Researcher: How does a small helical protein hold on to a surface where exposed hydrophobic side chains lie beside a run of carboxylates? The target is a DNA-binding response regulator of the OmpR family from Aurantimonadaceae, possibly just one domain of it.

The target sequence is MVNGKGLAGKKVLVVEDEFLVALDLETELEEYGADVTCVSTLSQAKGIAERGGFDAAVLDLNLHGEPSYPVADLLRDRSVPFLFHTGQGEKSDLMRRYPGVVVCNKPCDGQRLAANLRDVIERN

The starting minibinder, 66 residues long, is SNPYAAEIDRVEALLEELESKGLIEYADFLEKLFERALNLPDISDERRRDKLRAIISAMEEILRNQ

Predicted complex (target, then binder):
């Protein structure tokens, strides 16, 4: 169970191309104490993921019409846990490509999102 | 007095406008987002006001594009 500060001291990367969705995710995770960085393009996400320092990431699959797989691959190679926050119909393909990955279908409430993030961080 | 009264008043007017144009799902989402930002603990007044104003600007943009 995630309490009001279940992500305290955790740095979370949010990769989301829709401004209002990104702002909502940022604000929801901040309620649980996370230090959140948001990026909106594949290029930005790759650059910031390469610099490191994140405890986990929340990835949308589609970034301006491009899949976020290159970011997911970078995070996997660096042992940074991540989950997908994405639309319906993509879960089985994502789980095939990233065995054991957590997929949170939109809409995903903040308590569930924060709990999933805590779980992937703890399993890492 | 509420230090965010101007932002609250503006959002309420924009929510009514969104609803009058039939954009109910946008209005519901934006109202919840605004309430979350307004009640977010442990952030500075400056950061909170920046979030509230970002939400307001996004609402104005949606309405401009209708």
């Amino acid at each position: 169970m995630v309490n009001g500060k279940g992500l305290a001291g955790k740095k979370v990367l949010v990769v989301e191309d829709e401004f209002l969705v990104a702002l909502d995710l940022e604000t929801e995770l901040e309620e649980y104490g996370a230090d959140v960085t948001c990026v909106s393009t594949l290029s930005q996400a790759k650059g910031i993921a390469e610099r490191g320092g994140f405890d986990a990431a929340v990835l949308d699959l589609n970034l301006h019409g491009e899949p976020s797989y290159p970011v997911a691959d970078l995070l996997r190679d660096r042992s940074v846990p991540f989950l997908f926050h994405t639309g319906q119909g993509e879960k089985s393909d994502l789980m095939r490509r990233y065995p054991g990955v957590v997929v949170c279908n939109k809409p995903c409430d903040g308590q569930r999102l924060a709990a999933n993030l805590r779980d992937v961080i703890e399993r890492n | 007095s509420n230090p965010y009264a101007a932002e609250i008043d503006r959002v309420e007017a924009l929510l009514e406008e969104l609803e009058s144009k039939g954009l109910i799902e946008y209005a519901d989402f934006l109202e919840k987002l605004f309430e979350r930002a307004l009640n977010l603990p442990d952030i500075s007044d400056e950061r909170r006001r920046d979030k509230l104003r970002a939400i307001i600007s996004a609402m104005e943009e949606i309405l401009r594009n209708q």

Modeller: The site is mostly a target helix, with Phe19, Leu20 and Leu23 at one end, then Asp24, Glu26, Thr27, Glu28, Glu30 and Glu31. The binder faces it with helices 2 and 3 and the loop between them. All structures and outcomes here are computed, not measured. Each variant is made from the best design so far, the reference, and compared with it.

Researcher: Binder Leu33 in helix 2 touches target Leu23 and Asp24, and Ala58 in helix 3 touches target Leu20. In which direction does L33S/A58Q push predicted binding?

Modeller: Steeply downward, with no reliable bound arrangement. Both substitutions put polar groups against target leucines, which probably spoils the hydrophobic fit.

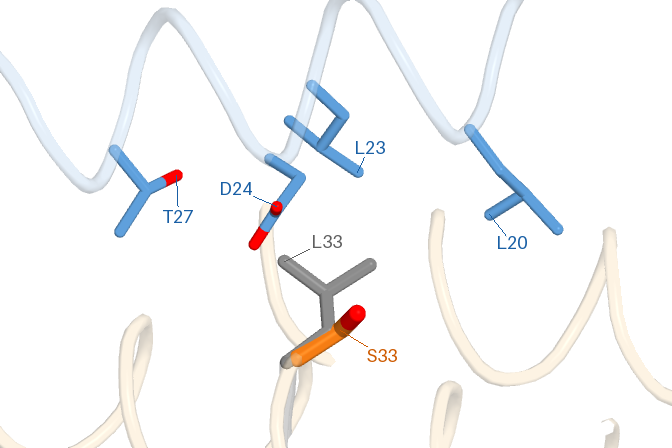
L33S, laid onto the earlier pose, near target Leu20, Leu23, Asp24 and Thr27, with old side chains gray, new ones orange and target residues blue. Dashes in these pictures mark polar contacts in a single prediction; a bond that most other predictions lack is treated as absent in the text.

Researcher: Binder Ala37 grazes target Thr27, and Leu40 in the loop rests on target Thr27, Glu30 and Glu31. Is A37L/L40R expected to keep, gain or lose binding?

Modeller: Likely to lose a great deal, and its placement is uncertain. Arginine looks suited to glutamates, but losing Leu40 or crowding position 37 may outweigh that.

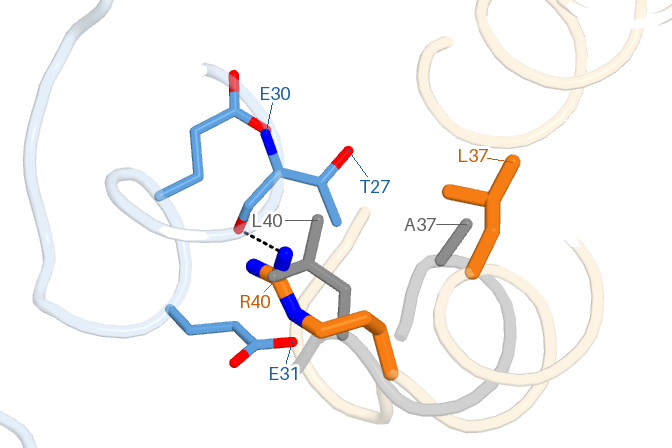
A37L and L40R with target Thr27, Glu30 and Glu31.

Researcher: In helix 2, binder Phe29 contacts target Leu20 and Asp24, while Arg36 forms salt bridges with target Asp24, Glu28 and Glu31. Up, down or flat: what is predicted for F29Y/R36K?

Modeller: Flat. Tyr29 hydrogen-bonds to target Asp24 but leaves Leu20, and Lys36 keeps the bridges to Asp24 and Glu28. Preserving the ring and the charge seems sufficient. The reference stays.

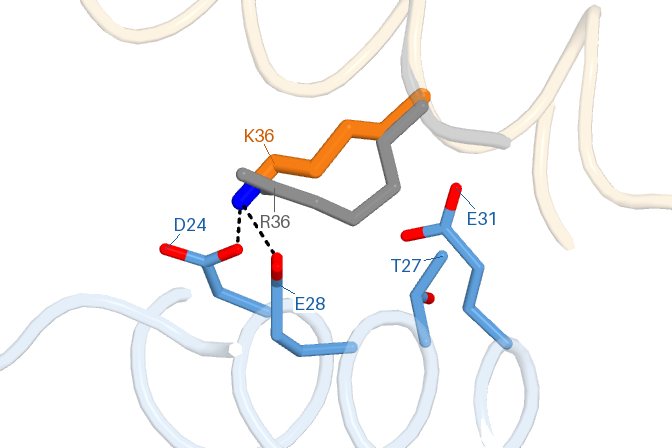
R36K with target Asp24, Thr27, Glu28 and Glu31.

Researcher: Binder Asp42, in the loop, pairs with target Lys5. With Phe29 also changed again, does F29Y/D42S sacrifice predicted strength?

Modeller: No, strength is preserved, though not improved. Tyr29 again hydrogen-bonds to target Asp24, and Ser42 only brushes target Glu30. The Lys5 salt bridge appears dispensable.

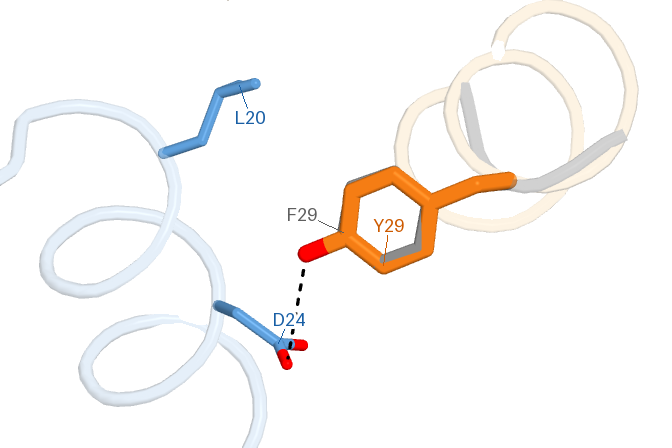
F29Y with target Leu20 and Asp24, the old binder laid onto the new pose.

Researcher: Binder Glu61 in helix 3 has no lasting target contact, and Asp42 still pairs with target Lys5. Which way does D42Y/E61R move predicted binding?

Modeller: Strongly upward, and this becomes the reference. Tyr42 only skims target Lys5, while Arg61 lies against target Phe19. Binder Ala58 now meets Phe19 too, and Tyr26 reaches target Leu20. Arginine can lie flat on an aromatic ring, and shedding carboxylates may suit an acidic target, but neither substitution can claim the gain alone.

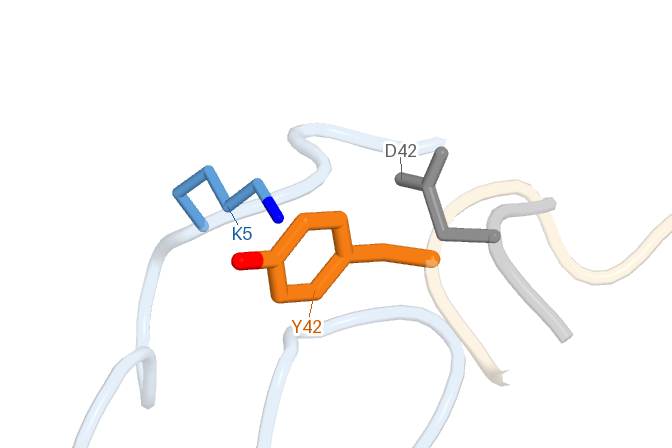
D42Y with target Lys5.

Researcher: Binder Arg36 bridges target Asp24, Glu28 and Glu31, and Leu40 leans on target Glu30 and Glu31. Should R36Q/L40N keep, gain or lose binding?

Modeller: It is likely to lose much of it. Gln36 hydrogen-bonds to target Glu28 and Asn40 hardly reaches the glutamates. Neutral amides probably replace neither the charge pairing nor leucine's cover of the glutamate stems.

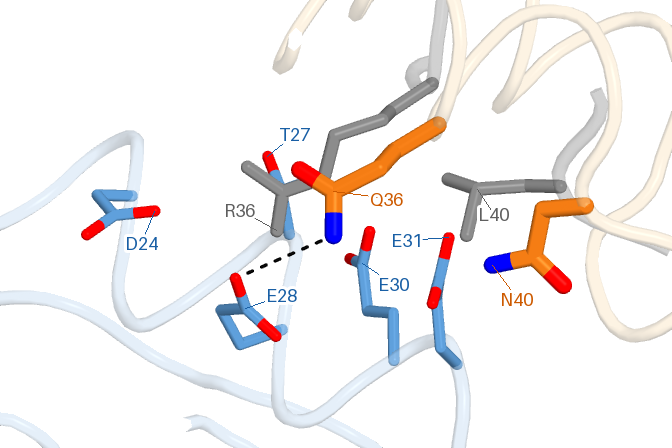
R36Q and L40N with target Asp24, Thr27, Glu28, Glu30 and Glu31.

Researcher: Binder Ala58 and Arg61 both touch target Phe19. Is the prediction for A58G/R61I up, down or flat?

Modeller: Far down. Neither new residue holds target Phe19, and binder Ile62 loses it as well. Glycine may also loosen helix 3.

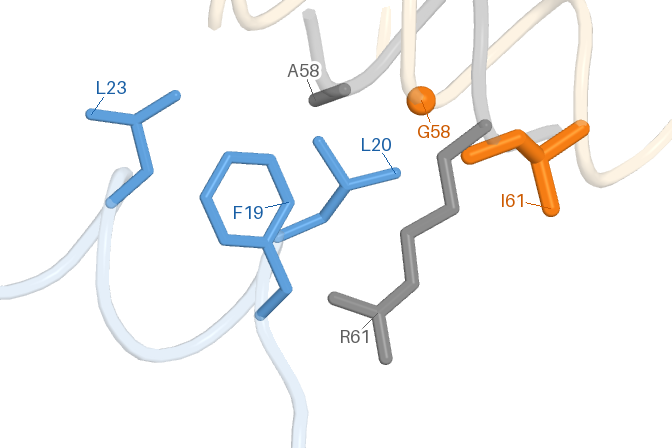
A58G and R61I with target Phe19, Leu20 and Leu23.

Researcher: Binder Leu33 now sits on target Leu23 and Thr27, with Arg61 on Phe19. Does L33E/R61K cost modelled strength?

Modeller: Yes, heavily. Glu33 still meets target Leu23 but brings its charge close to Asp24, where repulsion is likely. Lys61 makes no lasting contact, hinting that charge alone does not secure Phe19.

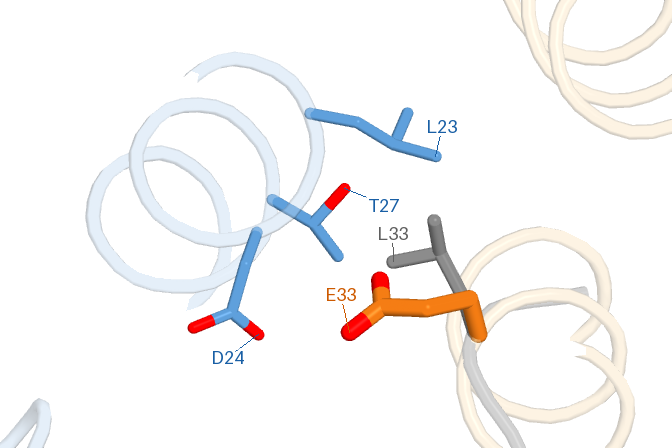
L33E with target Leu23, Asp24 and Thr27.

Researcher: Binder Tyr26 in helix 2 touches target Leu20, and Arg36 pairs with the target's carboxylates. Where does Y26M/R36H push predicted binding?

Modeller: Plainly downward. Met26 loses target Leu20. His36 touches target Thr27 and Glu28 and hydrogen-bonds to Glu31, but is mostly uncharged and makes no salt bridges. Either loss could be responsible.

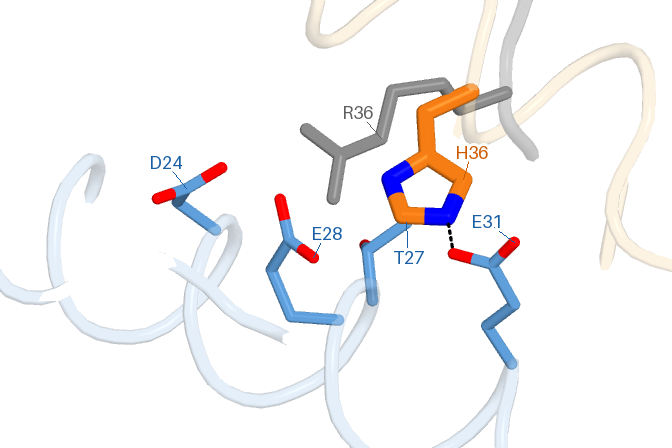
R36H with target Asp24, Thr27, Glu28 and Glu31.

Researcher: Binder Phe29 contacts target Leu20 and Asp24, while Tyr42 only grazes Lys5. Is F29Y/Y42V expected to keep, gain or lose binding?

Modeller: Likely to lose a lot. Tyr29 retains target Leu20 without the Asp24 hydrogen bond, and Val42 makes no lasting contact. Earlier variants tolerate F29Y, so suspicion falls on Y42V, but the contacts do not explain so large a drop.

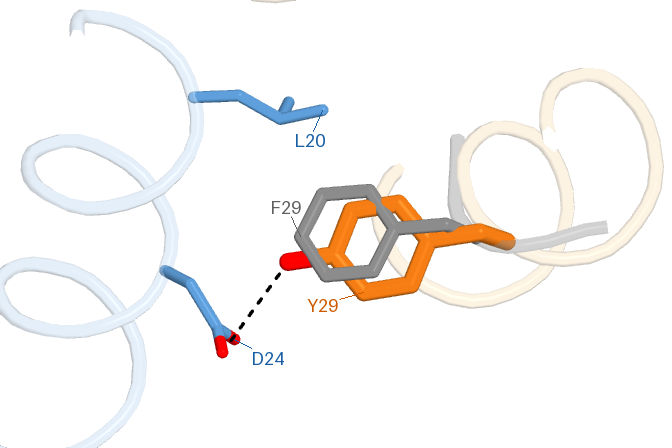
F29Y with target Leu20 and Asp24.

Researcher: Between them, binder Phe29 and Leu33 cover target Leu20, Leu23, Asp24 and Thr27. Up, down or flat for the predicted binding of F29E/L33V?

Modeller: Sharply down, without a dependable docked structure. Glutamate would face a leucine and a like charge, while valine is shorter than leucine and less comfortable in a helix.

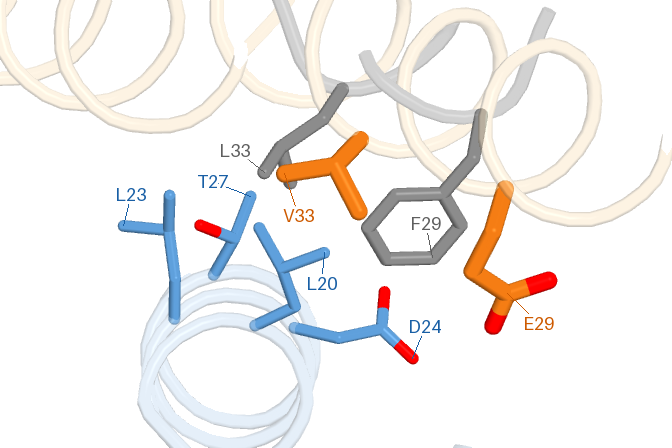
F29E and L33V with target Leu20, Leu23, Asp24 and Thr27.

Researcher: Binder Lys51 in helix 3 bridges target Glu26 and Glu30 and hydrogen-bonds to Thr27, while Arg61 rests on Phe19. Does K51L/R61V sacrifice computed strength?

Modeller: Yes, a great deal. Leu51 touches target Thr27 but cannot pair with the glutamates, and Val61 falls short of Phe19. Both ends of helix 3 probably lose their hold.

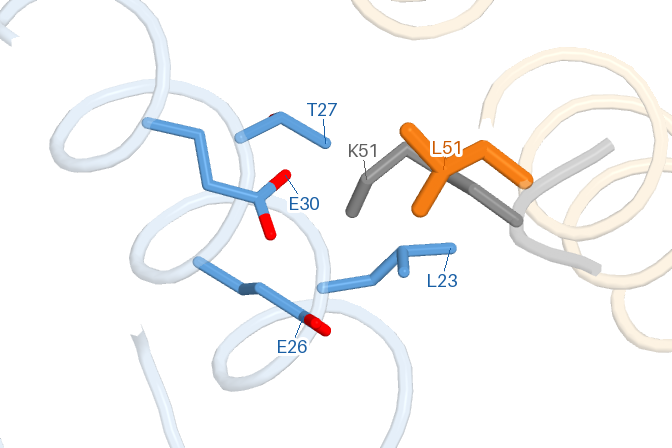
K51L with target Leu23, Glu26, Thr27 and Glu30.

Researcher: Binder Arg47 in helix 3 pairs with target Glu30 and with Asp35 on the adjoining strand. Phe29 lies on target Leu20 and Asp24. Which way does F29D/R47T send predicted binding?

Modeller: Far downward, with no trustworthy placement. Adding an acid and removing a base both plausibly work against this acidic surface.

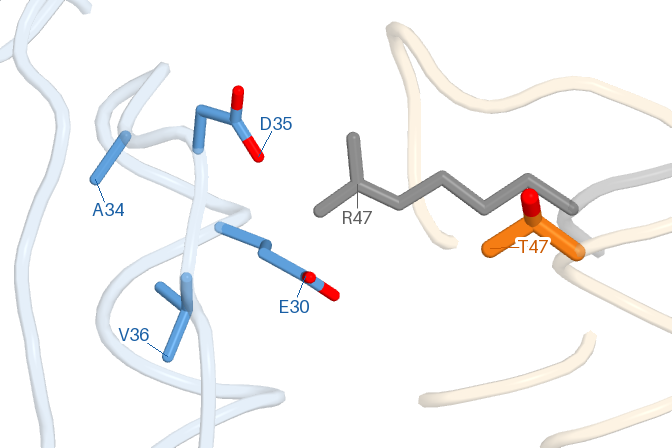
R47T with target Glu30, Ala34, Asp35 and Val36.

Researcher: Binder Leu33 contacts target Leu23 and Thr27, and Leu40 contacts Glu30 and Glu31. Is L33Y/L40A likely to keep, gain or lose binding?

Modeller: Likely to lose heavily, and the bound geometry is unresolved. Tyrosine may be too bulky for its spot, alanine too small, or both.

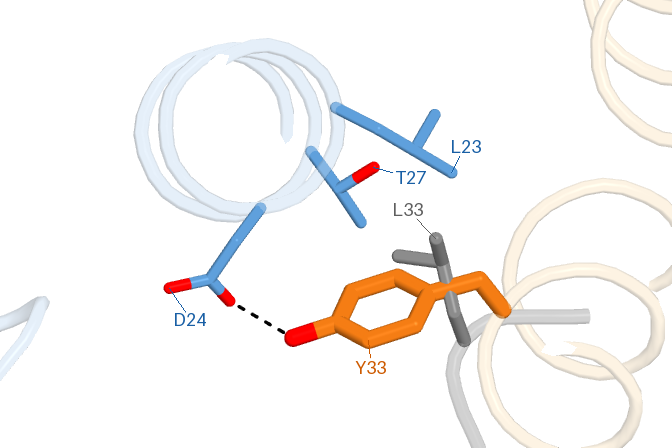
L33Y with target Leu23, Asp24 and Thr27.

Researcher: In helix 2, binder Leu30 only just reaches target Leu20, and Lys32 has no lasting contact. Is L30F/K32S predicted to go up, down or stay flat?

Modeller: Clearly up, making it the new reference. Phe30 settles against target Leu20, Ser32 stays clear of the target, and binder Lys51 lies closer against target Thr27 and Glu30. The larger ring plausibly fills a gap, though a contribution from K32S cannot be excluded.

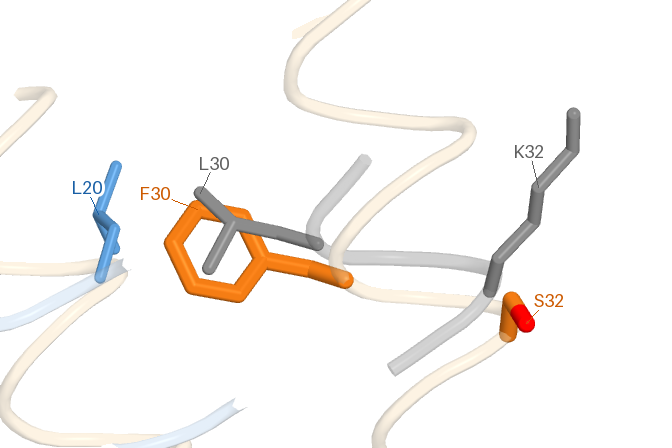
L30F and K32S with target Leu20.

Researcher: Binder Arg36 now bridges target Asp24 and Glu31, and Arg61 still meets Phe19. Does R36H/R61I give up predicted strength?

Modeller: Yes, much of it. His36 trades the salt bridges for a hydrogen bond to target Glu31, and both Ile61 and binder Ile62 are off Phe19. Hydrophobicity alone seems insufficient at position 61.

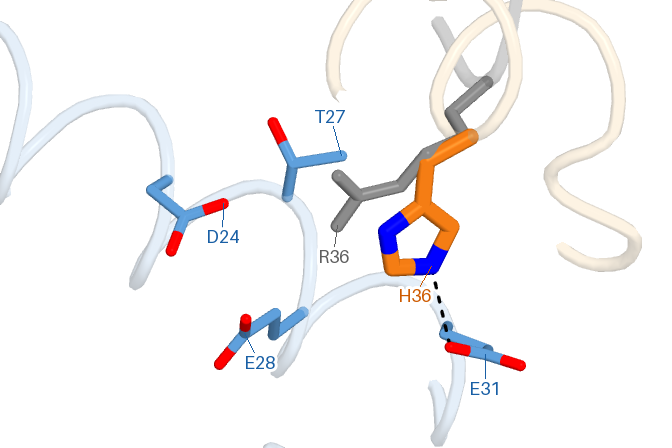
R36H with target Asp24, Thr27, Glu28 and Glu31.

Researcher: Neither binder Val11 in helix 1 nor Glu60 in helix 3 has a lasting target contact. Where does V11I/E60R push predicted binding?

Modeller: Nowhere; it stays about level, and the reference stands. Neither new side chain engages the target, so extra positive charge apparently does little without a partner.

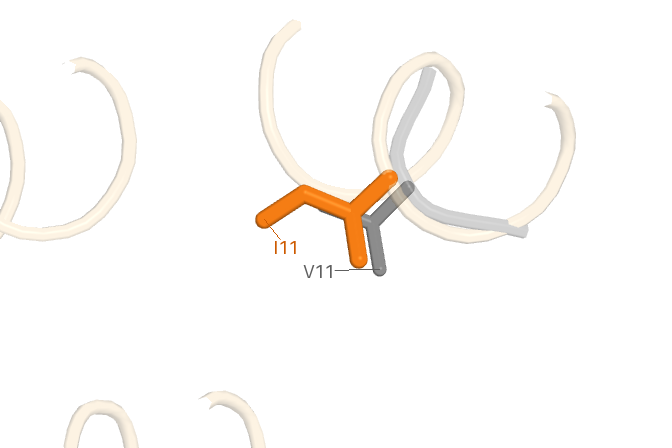
V11I, with no target residue close enough to draw.

Researcher: Binder Tyr42 now has no lasting contact, while Lys51 engages target Glu26, Thr27 and Glu30. Is Y42N/K51L expected to keep, gain or lose binding?

Modeller: Likely to lose a great deal, with no convincing complex. Removing the lysine's salt bridges is the readiest explanation, although Tyr42 may matter indirectly.

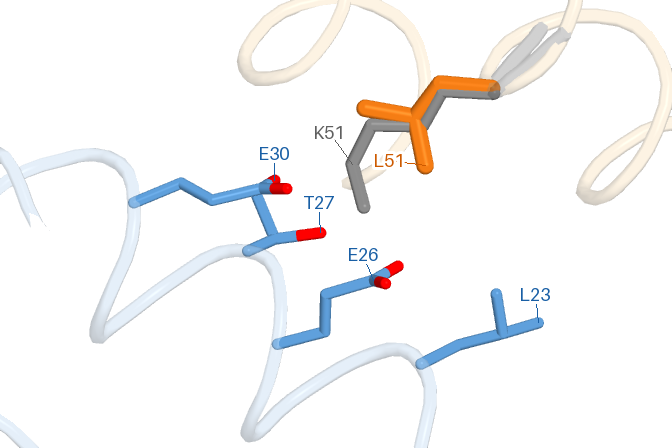
K51L, laid onto the earlier pose, with target Glu26, Thr27, Glu30 and Leu23.

Researcher: Starting again from binder Arg36 on target Asp24 and Glu31, and Arg61 on Phe19, is R36H/R61E predicted up, down or flat?

Modeller: Far down. His36 again hydrogen-bonds to target Glu31 without salt bridges, and Glu61 does not engage Phe19. The drop exceeds that of Y26M/R36H, which hints that Arg61 matters, though the backgrounds differ.

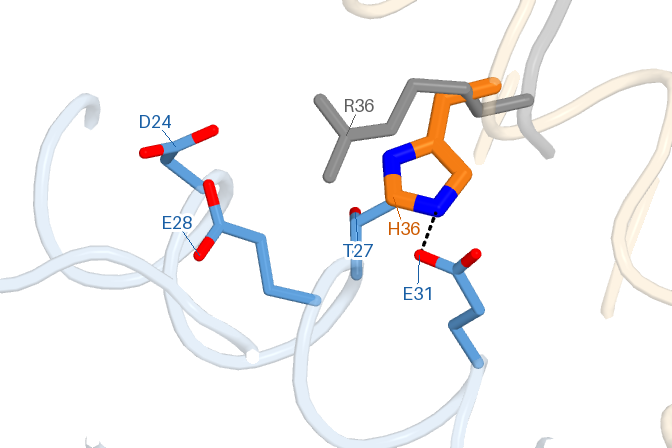
R36H with target Asp24, Thr27, Glu28 and Glu31.

Researcher: Which design comes out best overall?

Modeller: The one carrying L30F/K32S/D42Y/E61R. Its interface is confidently modelled, and it is predicted to bind far better than the start.

Its sequence is SNPYAAEIDRVEALLEELESKGLIEYADFFESLFERALNLPYISDERRRDKLRAIISAMERILRNQ

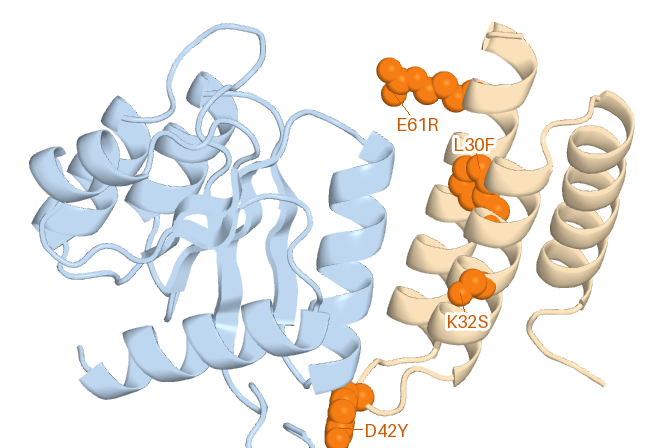
The final complex, with the target pale blue, the binder pale orange and the side chains that differ from the start as orange spheres.

Researcher: What does this target want from a binder?

Modeller: The predictions favor covering its hydrophobic end and pairing its acids, with the caution that every variant changes two residues. Target Leu20 suits aromatic rings at binder positions 26, 29 and 30, and Leu23 suits binder Leu33. Target Phe19 is met by binder Ala58, Ile62 and Arg61, whose replacements all lose that contact.

Along the acidic stretch, they favor long, positive side chains: arginine or perhaps lysine at binder position 36 for target Asp24 and Glu31, Lys51 for Glu26 and Glu30, and Arg47 for Asp35. In the binder's loop, Leu40 against the glutamate stems is worth keeping, as is Tyr42, although its role is unexplained. They disfavor acids at binder positions 29, 33 and 61, neutral replacements for the salt-bridging residues, and changes to the size or polarity of Leu33 and Leu40.